# Mutating a minibinder against an NTF2 family protein

Let's begin with a phenylalanine. It sits on a strand of our target, a nuclear transport factor 2 family protein from Kineosporia, and both helices of our 63-residue minibinder rest on it. Every structure and every change in binding I describe is a computed prediction, and none has been observed in an experiment.

Here is the target: MSTVPASSNARTESTATAYFEAWTTGDVDTALKYVAPDVLALTPNGRIEGAEAFRGFVGNFTSRITRIELLKLVADDESAVLFYESDTDASQGALAAEYLTVQDGLITVARYAFDRLPFVQAAQAQQTQAQQTQAQQAQAQ

And here is the starting binder: NSFSIENLSDREILLLFYRMFLRQYERYIEKVGNGEASEEDREYFEQQKELFVDIFEAVLRRQ

The predicted pose of the binder on its target:
């Protein structure tokens, strides 16, 4: 539902919940209805500005998820923090938090906290395996 | 199915995420000690530190 809720706390919580449910089920179009046109996302991998770029970011992330579970949501009049755990092709049981600033039922700022190390280590392991496989094949000739 | 969402208290969720932040801090300090920390590493860590403080305060204000 895109209509404004009755109170600030309820609106903030409602926005964050609807946003989370939409993008985690792959409905990025519905998720973006809760996002301001000039949204700013601050991620461990960089700054993302504007709803069009943000759509790409969310769509890419949701396409990689194989499981996601909300652990907790806290909200006040202007902010919500989503705490969740996810499985992706790069990591299992990865913890993340999103600190959302919400104004008039729209997310204006999203700040992301997650541990990059498991994703970096997975990428490095794949590179090492590829190099060792190539070396082993060269030796077997 | 492999993860059960129990009634995590505000304290339990904050400790869980504080430990995640602490692992990142320890990694960053190791890079500094080895002379391997870049300016990008420093900016990232400072941003994460500020975010964790804001997350912590947001949860505690709710109580």
């Amino acid at each position: 539902m895109s209509t404004v809720p009755a109170s600030s706390n309820a609106r903030t919580e409602s926005t964050a919940t609807a946003y989370f449910e939409a993008w985690t089920t792959g409905d990025v179009d519905t998720a973006l209805k809760y996002v301001a046109p000039d949204v700013l996302a601050l991620t461990p991998n960089g700054r993302i500005e504007g709803a069009e770029a943000f759509r790409g970011f969310v769509g890419n992330f949701t396409s990689r998820i194989t499981r996601i579970e909300l652990l907790k949501l806290v909200a006040d009049d202007e902010s919500a923090v989503l705490f969740y755990e996810s499985d992706t092709d790069a990591s299992q049981g990865a913890l993340a938090a999103e600190y959302l600033t919400v104004q008039d039922g729209l997310i204006t700022v999203a700040r992301y906290a997650f541990d990059r190390l498991p994703f970096v280590q997975a990428a490095q392991a794949q590179q090492t395996q590829a190099q060792q496989t190539q070396a082993q094949q060269a030796q077997a000739q | 199915n492999s993860f059960s969402i129990e009634n995590l208290s505000d304290r339990e969720i904050l400790l869980l995420f504080y430990r995640m932040f602490l692992r990142q801090y320890e990694r960053y300090i190791e890079k500094v000690g080895n002379g391997e920390a870049s300016e990008e590493d420093r900016e990232y860590f400072e941003q994460q530190k500020e975010l964790f403080v804001d997350i912590f305060e947001a949860v505690l204000r709710r109580q």

That phenylalanine is target F83, covered by binder I13 and F17 from helix 1 and by I55 and V59 from helix 2. Around this greasy centre, binder D10 pairs with target K72, and binder D54 with target R111. We compare each variant with the best design so far, which I'll call the template.

## I5Y+A58F

Here's my read on I5Y+A58F: a predicted gain in affinity. On helix 2, A58 hardly reaches target V81 and Y99, whereas phenylalanine lies against both, along with V74, A75, D76 and S79. Binder R62 also trades its uncomfortable closeness to target K72 for a hydrogen bond to the target's A75 backbone. Y5, in the binder's opening loop, finds no lasting contact. The new ring is a tempting explanation, but the mutations arrive together, so neither gets sole credit. Both enter the template.

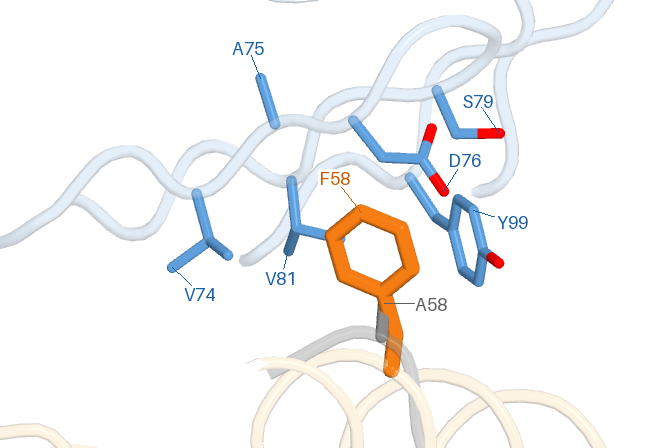
A58F beside target V74, V81 and Y99, with the old side chain gray, the new one orange and target residues blue. Only one of the repeated predictions is pictured each time, with dashes for its possible hydrogen bonds; only those that persist from model to model count as bonds in the text.

## E6K+L51I

The E6K+L51I change is predicted to help binding. In the loop, E6 has no steady partner, while lysine lies along target E69 and L71 and bonds backbone to backbone with L70. A positive charge plausibly suits that acidic neighbour better. Nearby, binder F3 settles on target F20 and L70, and binder S4 hydrogen-bonds to target E69. On helix 2, I51 keeps the leucine's contacts with target Y99, R111 and A113 but drops Y112. We carry both forward.

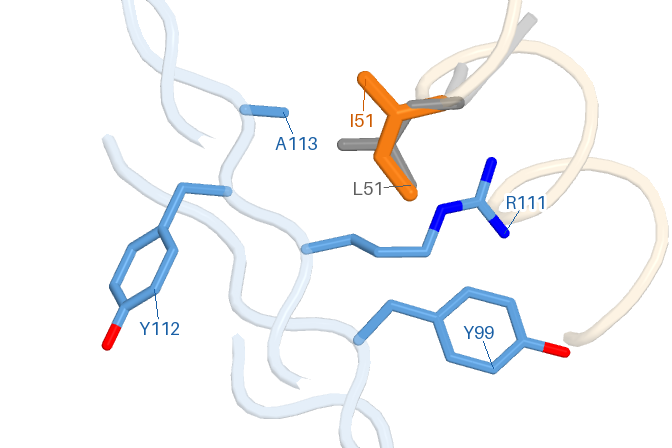
L51I with target Y99, R111, Y112 and A113.

## L16K+I51M

Should we make L16K+I51M, recognition of the target is expected to continue unaltered. On helix 1, lysine leans on target L95 as leucine does, presumably through its hydrocarbon stem. Methionine at 51 reaches further than isoleucine, adding target A97, E98 and Y112. Notice that touching more residues brings no clear benefit, perhaps because a flexible chain costs more to hold still. The template stays.

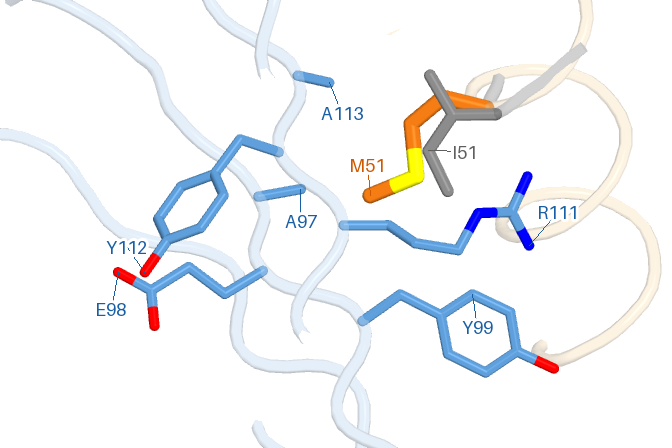
I51M among target A97, E98, Y99, R111, Y112 and A113.

## K6R+D54I

My read on K6R+D54I is probably no real difference in modelled affinity. Arginine keeps the loop's backbone bond to target L70 and forms a salt bridge with E69, though it leaves L71. On helix 2, isoleucine still touches target Y99 but gives up the aspartate's bridge to R111. Binder E50 picks up that arginine, which may offset the loss. We keep neither mutation.

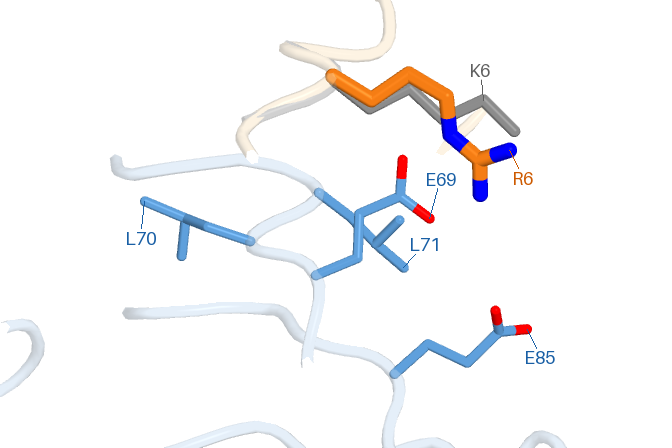
K6R near target E69, L70, L71 and E85.

## N7H+D54E

The N7H+D54E change is neutral for predicted binding. Loop position 7 holds target L71 through its backbone, something histidine does just as asparagine does. Glutamate at 54 is one carbon longer than aspartate and preserves both the bridge to target R111 and the contact with Y99. The chemistry is much the same, and the template stands.

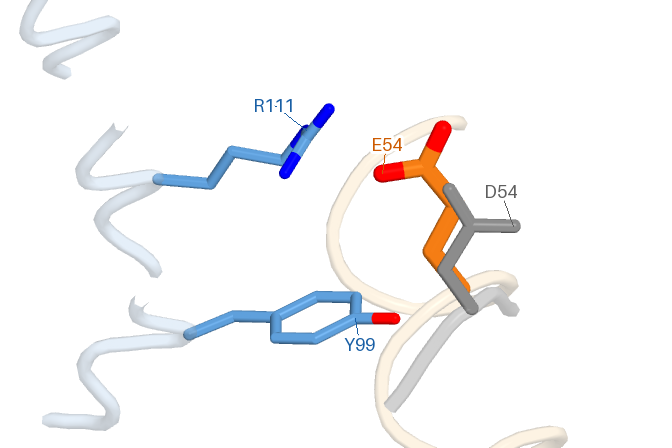
D54E beside target Y99 and R111.

## L16F+Q24F

Make L16F+Q24F, and recognition is predicted to deteriorate sharply. In the template's helix 1, L16 rests on target L95 and Q24 on target D115. The phenylalanines only graze those partners, and binder F17 shifts off target L95 and A96 toward A113. I infer that the rigid rings seat this helix poorly, though I can't say which matters more. We discard the pair.

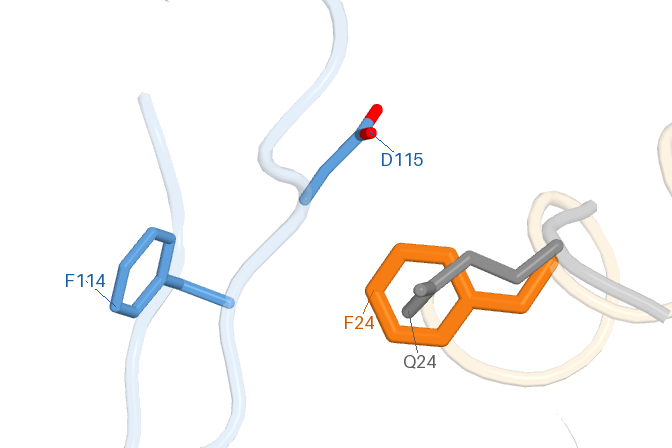
Q24F beside target F114 and D115.

## L8M+E40L

For L8M+E40L, I read the prediction as probably no real difference. Methionine reproduces what leucine does in the loop, nestling against target L71 while its backbone bonds to L71 and K72. Leucine at 40, on helix 2, loses the glutamate's salt bridge to target R116 and finds nothing in exchange. That bridge looks dispensable, as exposed ion pairs often are. The template is unchanged.

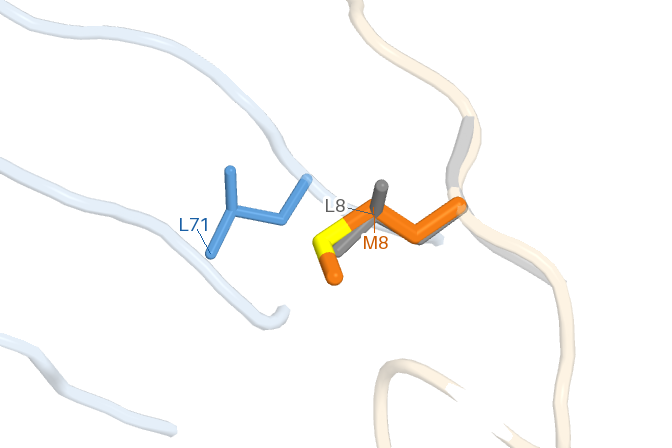
L8M next to target L71.

## F17M+I51E

The F17M+I51E change comes out neutral for computed binding. F17 spans target F83, L95, A96 and A97, while methionine holds only F83 and A97. Glutamate at 51 surrenders contact with target Y99 and A113 but forms a salt bridge with R111. The charge pair may repay the lost packing, or that packing may be worth little. Neither mutation goes forward.

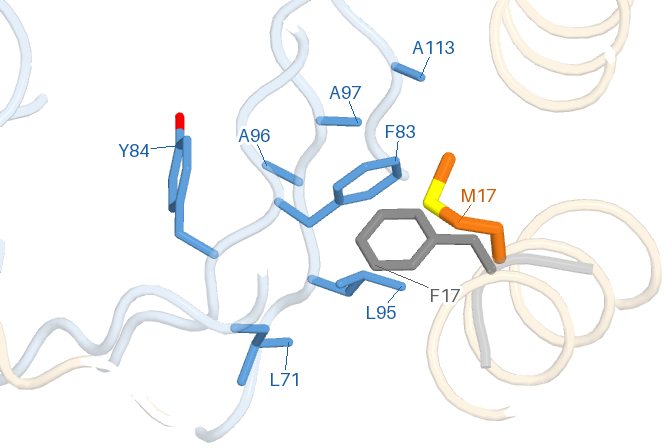
F17M with target F83, L95, A96, A97 and their neighbours.

## F3S+M20Q

With F3S+M20Q, we expect recognition to stay about where it is. The loop loses its ring against target F20, E21 and L70, but serine finds hydrogen bonds to target E69 and E85, and binder Y5 moves onto target E85 and L95. The loop seems to have a second workable arrangement. On helix 1, position 20 trades packing against target L95 and F114 for a hydrogen bond to the L95 backbone and contact with D115. We stay with the template.

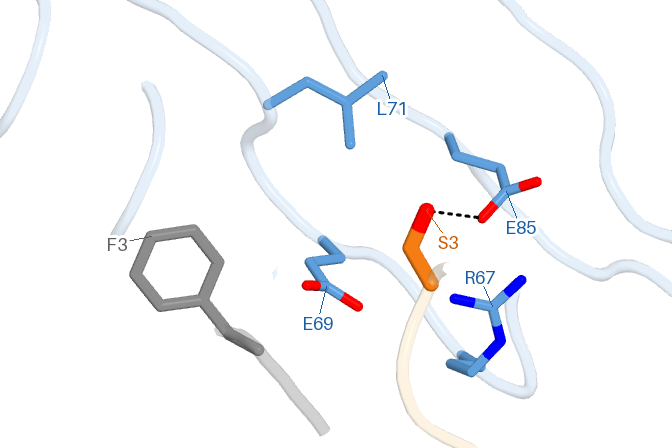
F3S near target R67, E69, L71 and E85, with the old binder laid onto the new pose.

## F3S+I51V

Here's my read on F3S+I51V: probably the same predicted affinity. This time serine merely brushes target E69, so the loss of the ring is tolerated even without those serine hydrogen bonds. Valine at 51 leaves target Y99, keeps R111 and A113, and adds Y112, whose backbone also gains a bond from binder Q47. A smaller branched side chain apparently serves, but we adopt neither mutation.

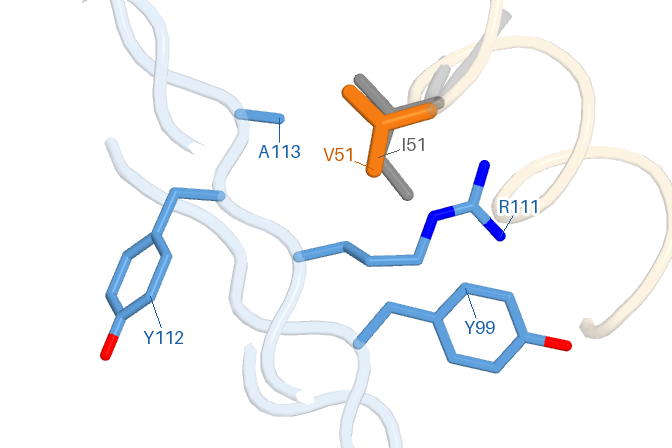
I51V with target Y99, R111, Y112 and A113.

## N1S+F58A

The N1S+F58A change is predicted to be neutral for binding. The binder's first residue only skims the target either way. Alanine at 58 gives up the ring's broad contact with the target patch around V74, D76 and V81, and the contacts don't explain why that costs so little. It does warn us against crediting the earlier gain to F58 alone. The template keeps N1 and F58.

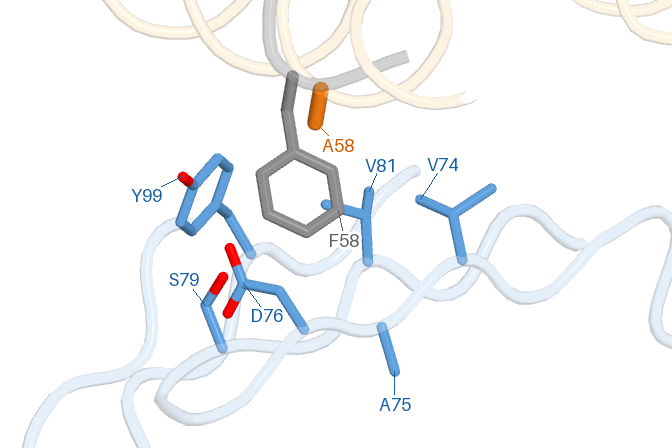
F58A facing target V74, A75, D76, S79, V81 and Y99.

## F17W+D54Y

Should F17W+D54Y be made, modelled recognition deteriorates. Tryptophan still covers target F83, L95 and A97, exchanging A96 for A113, but binder L16 leaves target L95 and binder Q48 loses its hold on target P44 and Y112. Tyrosine at 54 keeps target Y99 and forfeits the R111 bridge. Since the variant with D54I tolerates losing that bridge, I suspect the added bulk, or the lack of a substitute partner for the arginine. We set both aside.

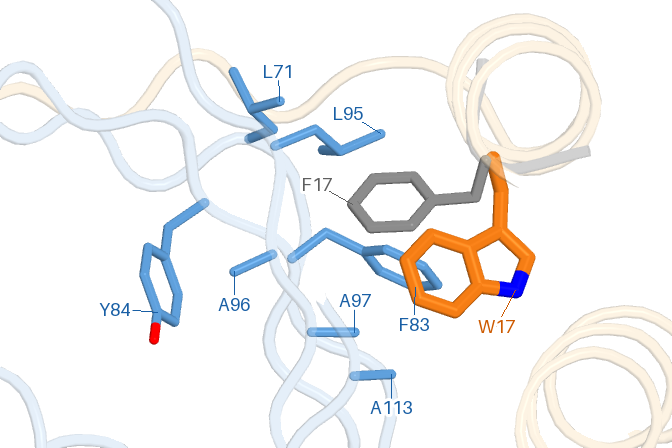
F17W among target F83, L95, A96, A97 and A113.

## I13M+F58R

My read on I13M+F58R is a large predicted loss in affinity. On helix 1, I13 touches target L71, K72 and F83, while methionine retains only F83. Arginine at 58 gains a salt bridge to target D76 and hydrogen bonds to S79, but abandons V74, A75 and V81. Alanine sheds that packing with little effect, so the likelier causes are a charge placed beside a greasy patch, a looser fit at 13, or both. Neither is kept.

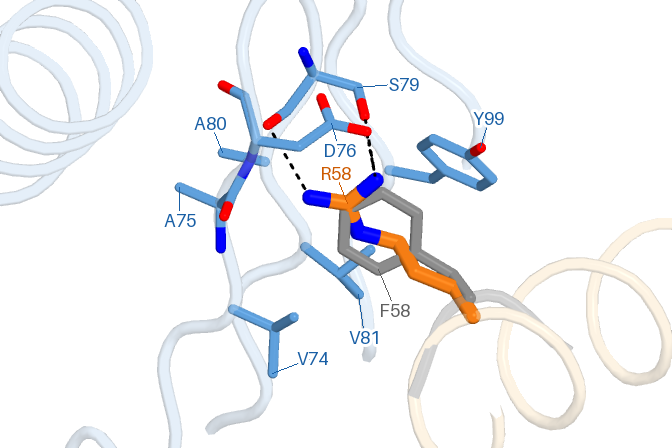
F58R with target V74, D76, S79, V81 and Y99.

## L8E+F58W

The L8E+F58W change hurts predicted binding badly. Tryptophan keeps all the phenylalanine's partners and adds a hydrogen bond to target D76. Glutamate at 8, however, loses both the leucine's packing against target L71 and its backbone bonds to L71 and K72, and binder F3 comes away too. This suggests that a charge at 8 unseats the loop, although the larger ring at 58 may contribute. The template stays.

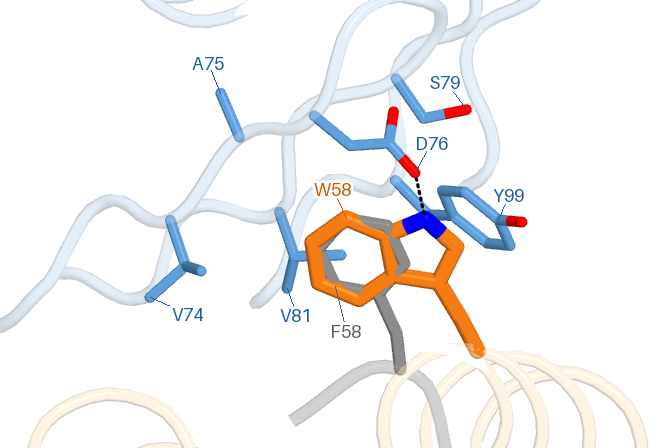
F58W against target V74, A75, D76, S79, V81 and Y99.

## M20Q+Q24I

If we make M20Q+Q24I, recognition is predicted to improve. These positions lie a turn apart on helix 1. Glutamine at 20 keeps target F114 and exchanges L95 for D115, while isoleucine at 24 maintains the contact with target D115. Binder Y44 also gains a hydrogen bond to the target's F114 backbone. Swapping the polar and greasy positions may suit this edge of the site. M20Q is neutral alongside F3S, which hints at I24 or the combination without isolating either. Both join the template.

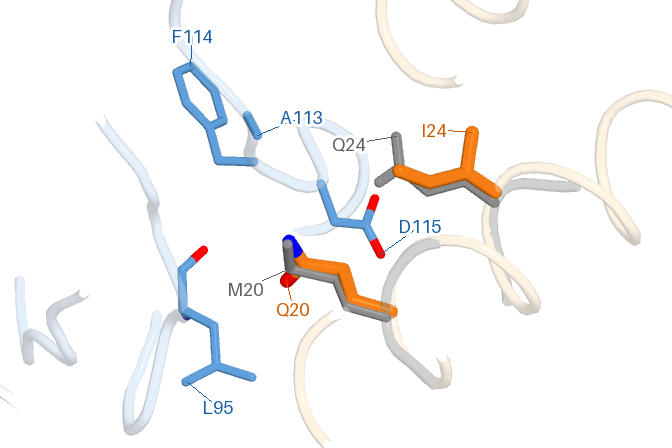
M20Q+Q24I beside target L95, A113, F114 and D115.

## F17V+R62T

On F17V+R62T, my read is probably no real difference in computed affinity. Valine keeps only target F83 among the ring's partners, and threonine, near the end of helix 2, touches target V74 as arginine does. Binder S2 and S4 gain backbone bonds to target I68, which may compensate, though the variant with F17M also suggests the ring is optional. We take neither forward.

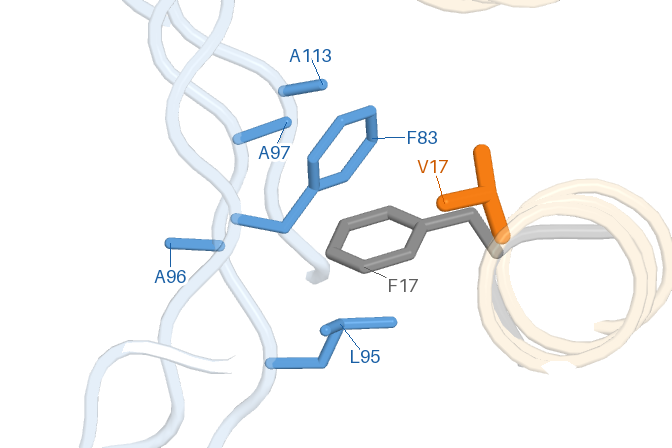
F17V with target F83, L95, A96, A97 and A113.

## N1Q+E50R

The N1Q+E50R change is neutral for modelled binding. N1 grazes target E21 and T25, and glutamine makes no lasting contact. On helix 2, position 50 only brushes target R111 with either charge, presumably too lightly for the reversal to matter. The template holds.

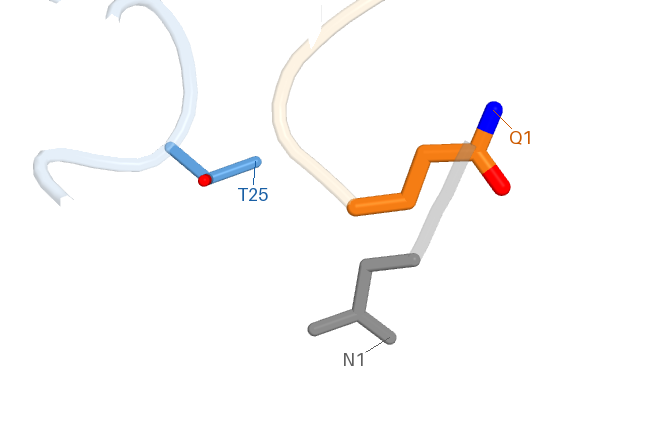
N1Q near target T25.

## What this target wants

The best design overall carries I5Y+E6K+M20Q+Q24I+L51I+A58F. It is predicted to bind far better than the start, and its interface is modelled with confidence.

Here is its sequence: NSFSYKNLSDREILLLFYRQFLRIYERYIEKVGNGEASEEDREYFEQQKEIFVDIFEFVLRRQ

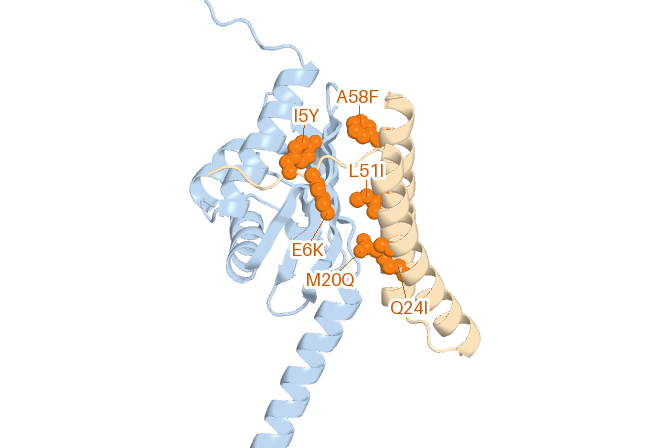
The whole final complex, with the target pale blue, the binder pale orange and side chains that differ from the start as orange spheres.

So let's return to target F83. The predictions favor a hydrophobic cover over it, supplied here by binder I13, F17, I55 and V59. Position 17 accepts methionine or valine, while the variant with tryptophan fares worse. They also favor a binder loop whose backbone pairs with target L70 and L71, with a positive residue at 6 beside target E69 and leucine or methionine at 8.

On the binder's helices, the favored arrangement puts Q20 and I24 together by target D115, I51 by target A113, and an acid at 54 facing target R111. Position 51 is forgiving, and the acid can go in a variant where a neighbour takes over its bridge. At 58, phenylalanine fills the patch by target V74 and V81, although alanine is tolerated.

What the predictions disfavor comes from paired mutations, so treat each as a suspect: phenylalanines at binder 16 and 24, tryptophan at 17 with tyrosine at 54, methionine at 13 with arginine at 58, and glutamate at 8 with tryptophan at 58. Above all, they favor keeping the loop anchored and the helices seated over adding bulk or chasing one more contact.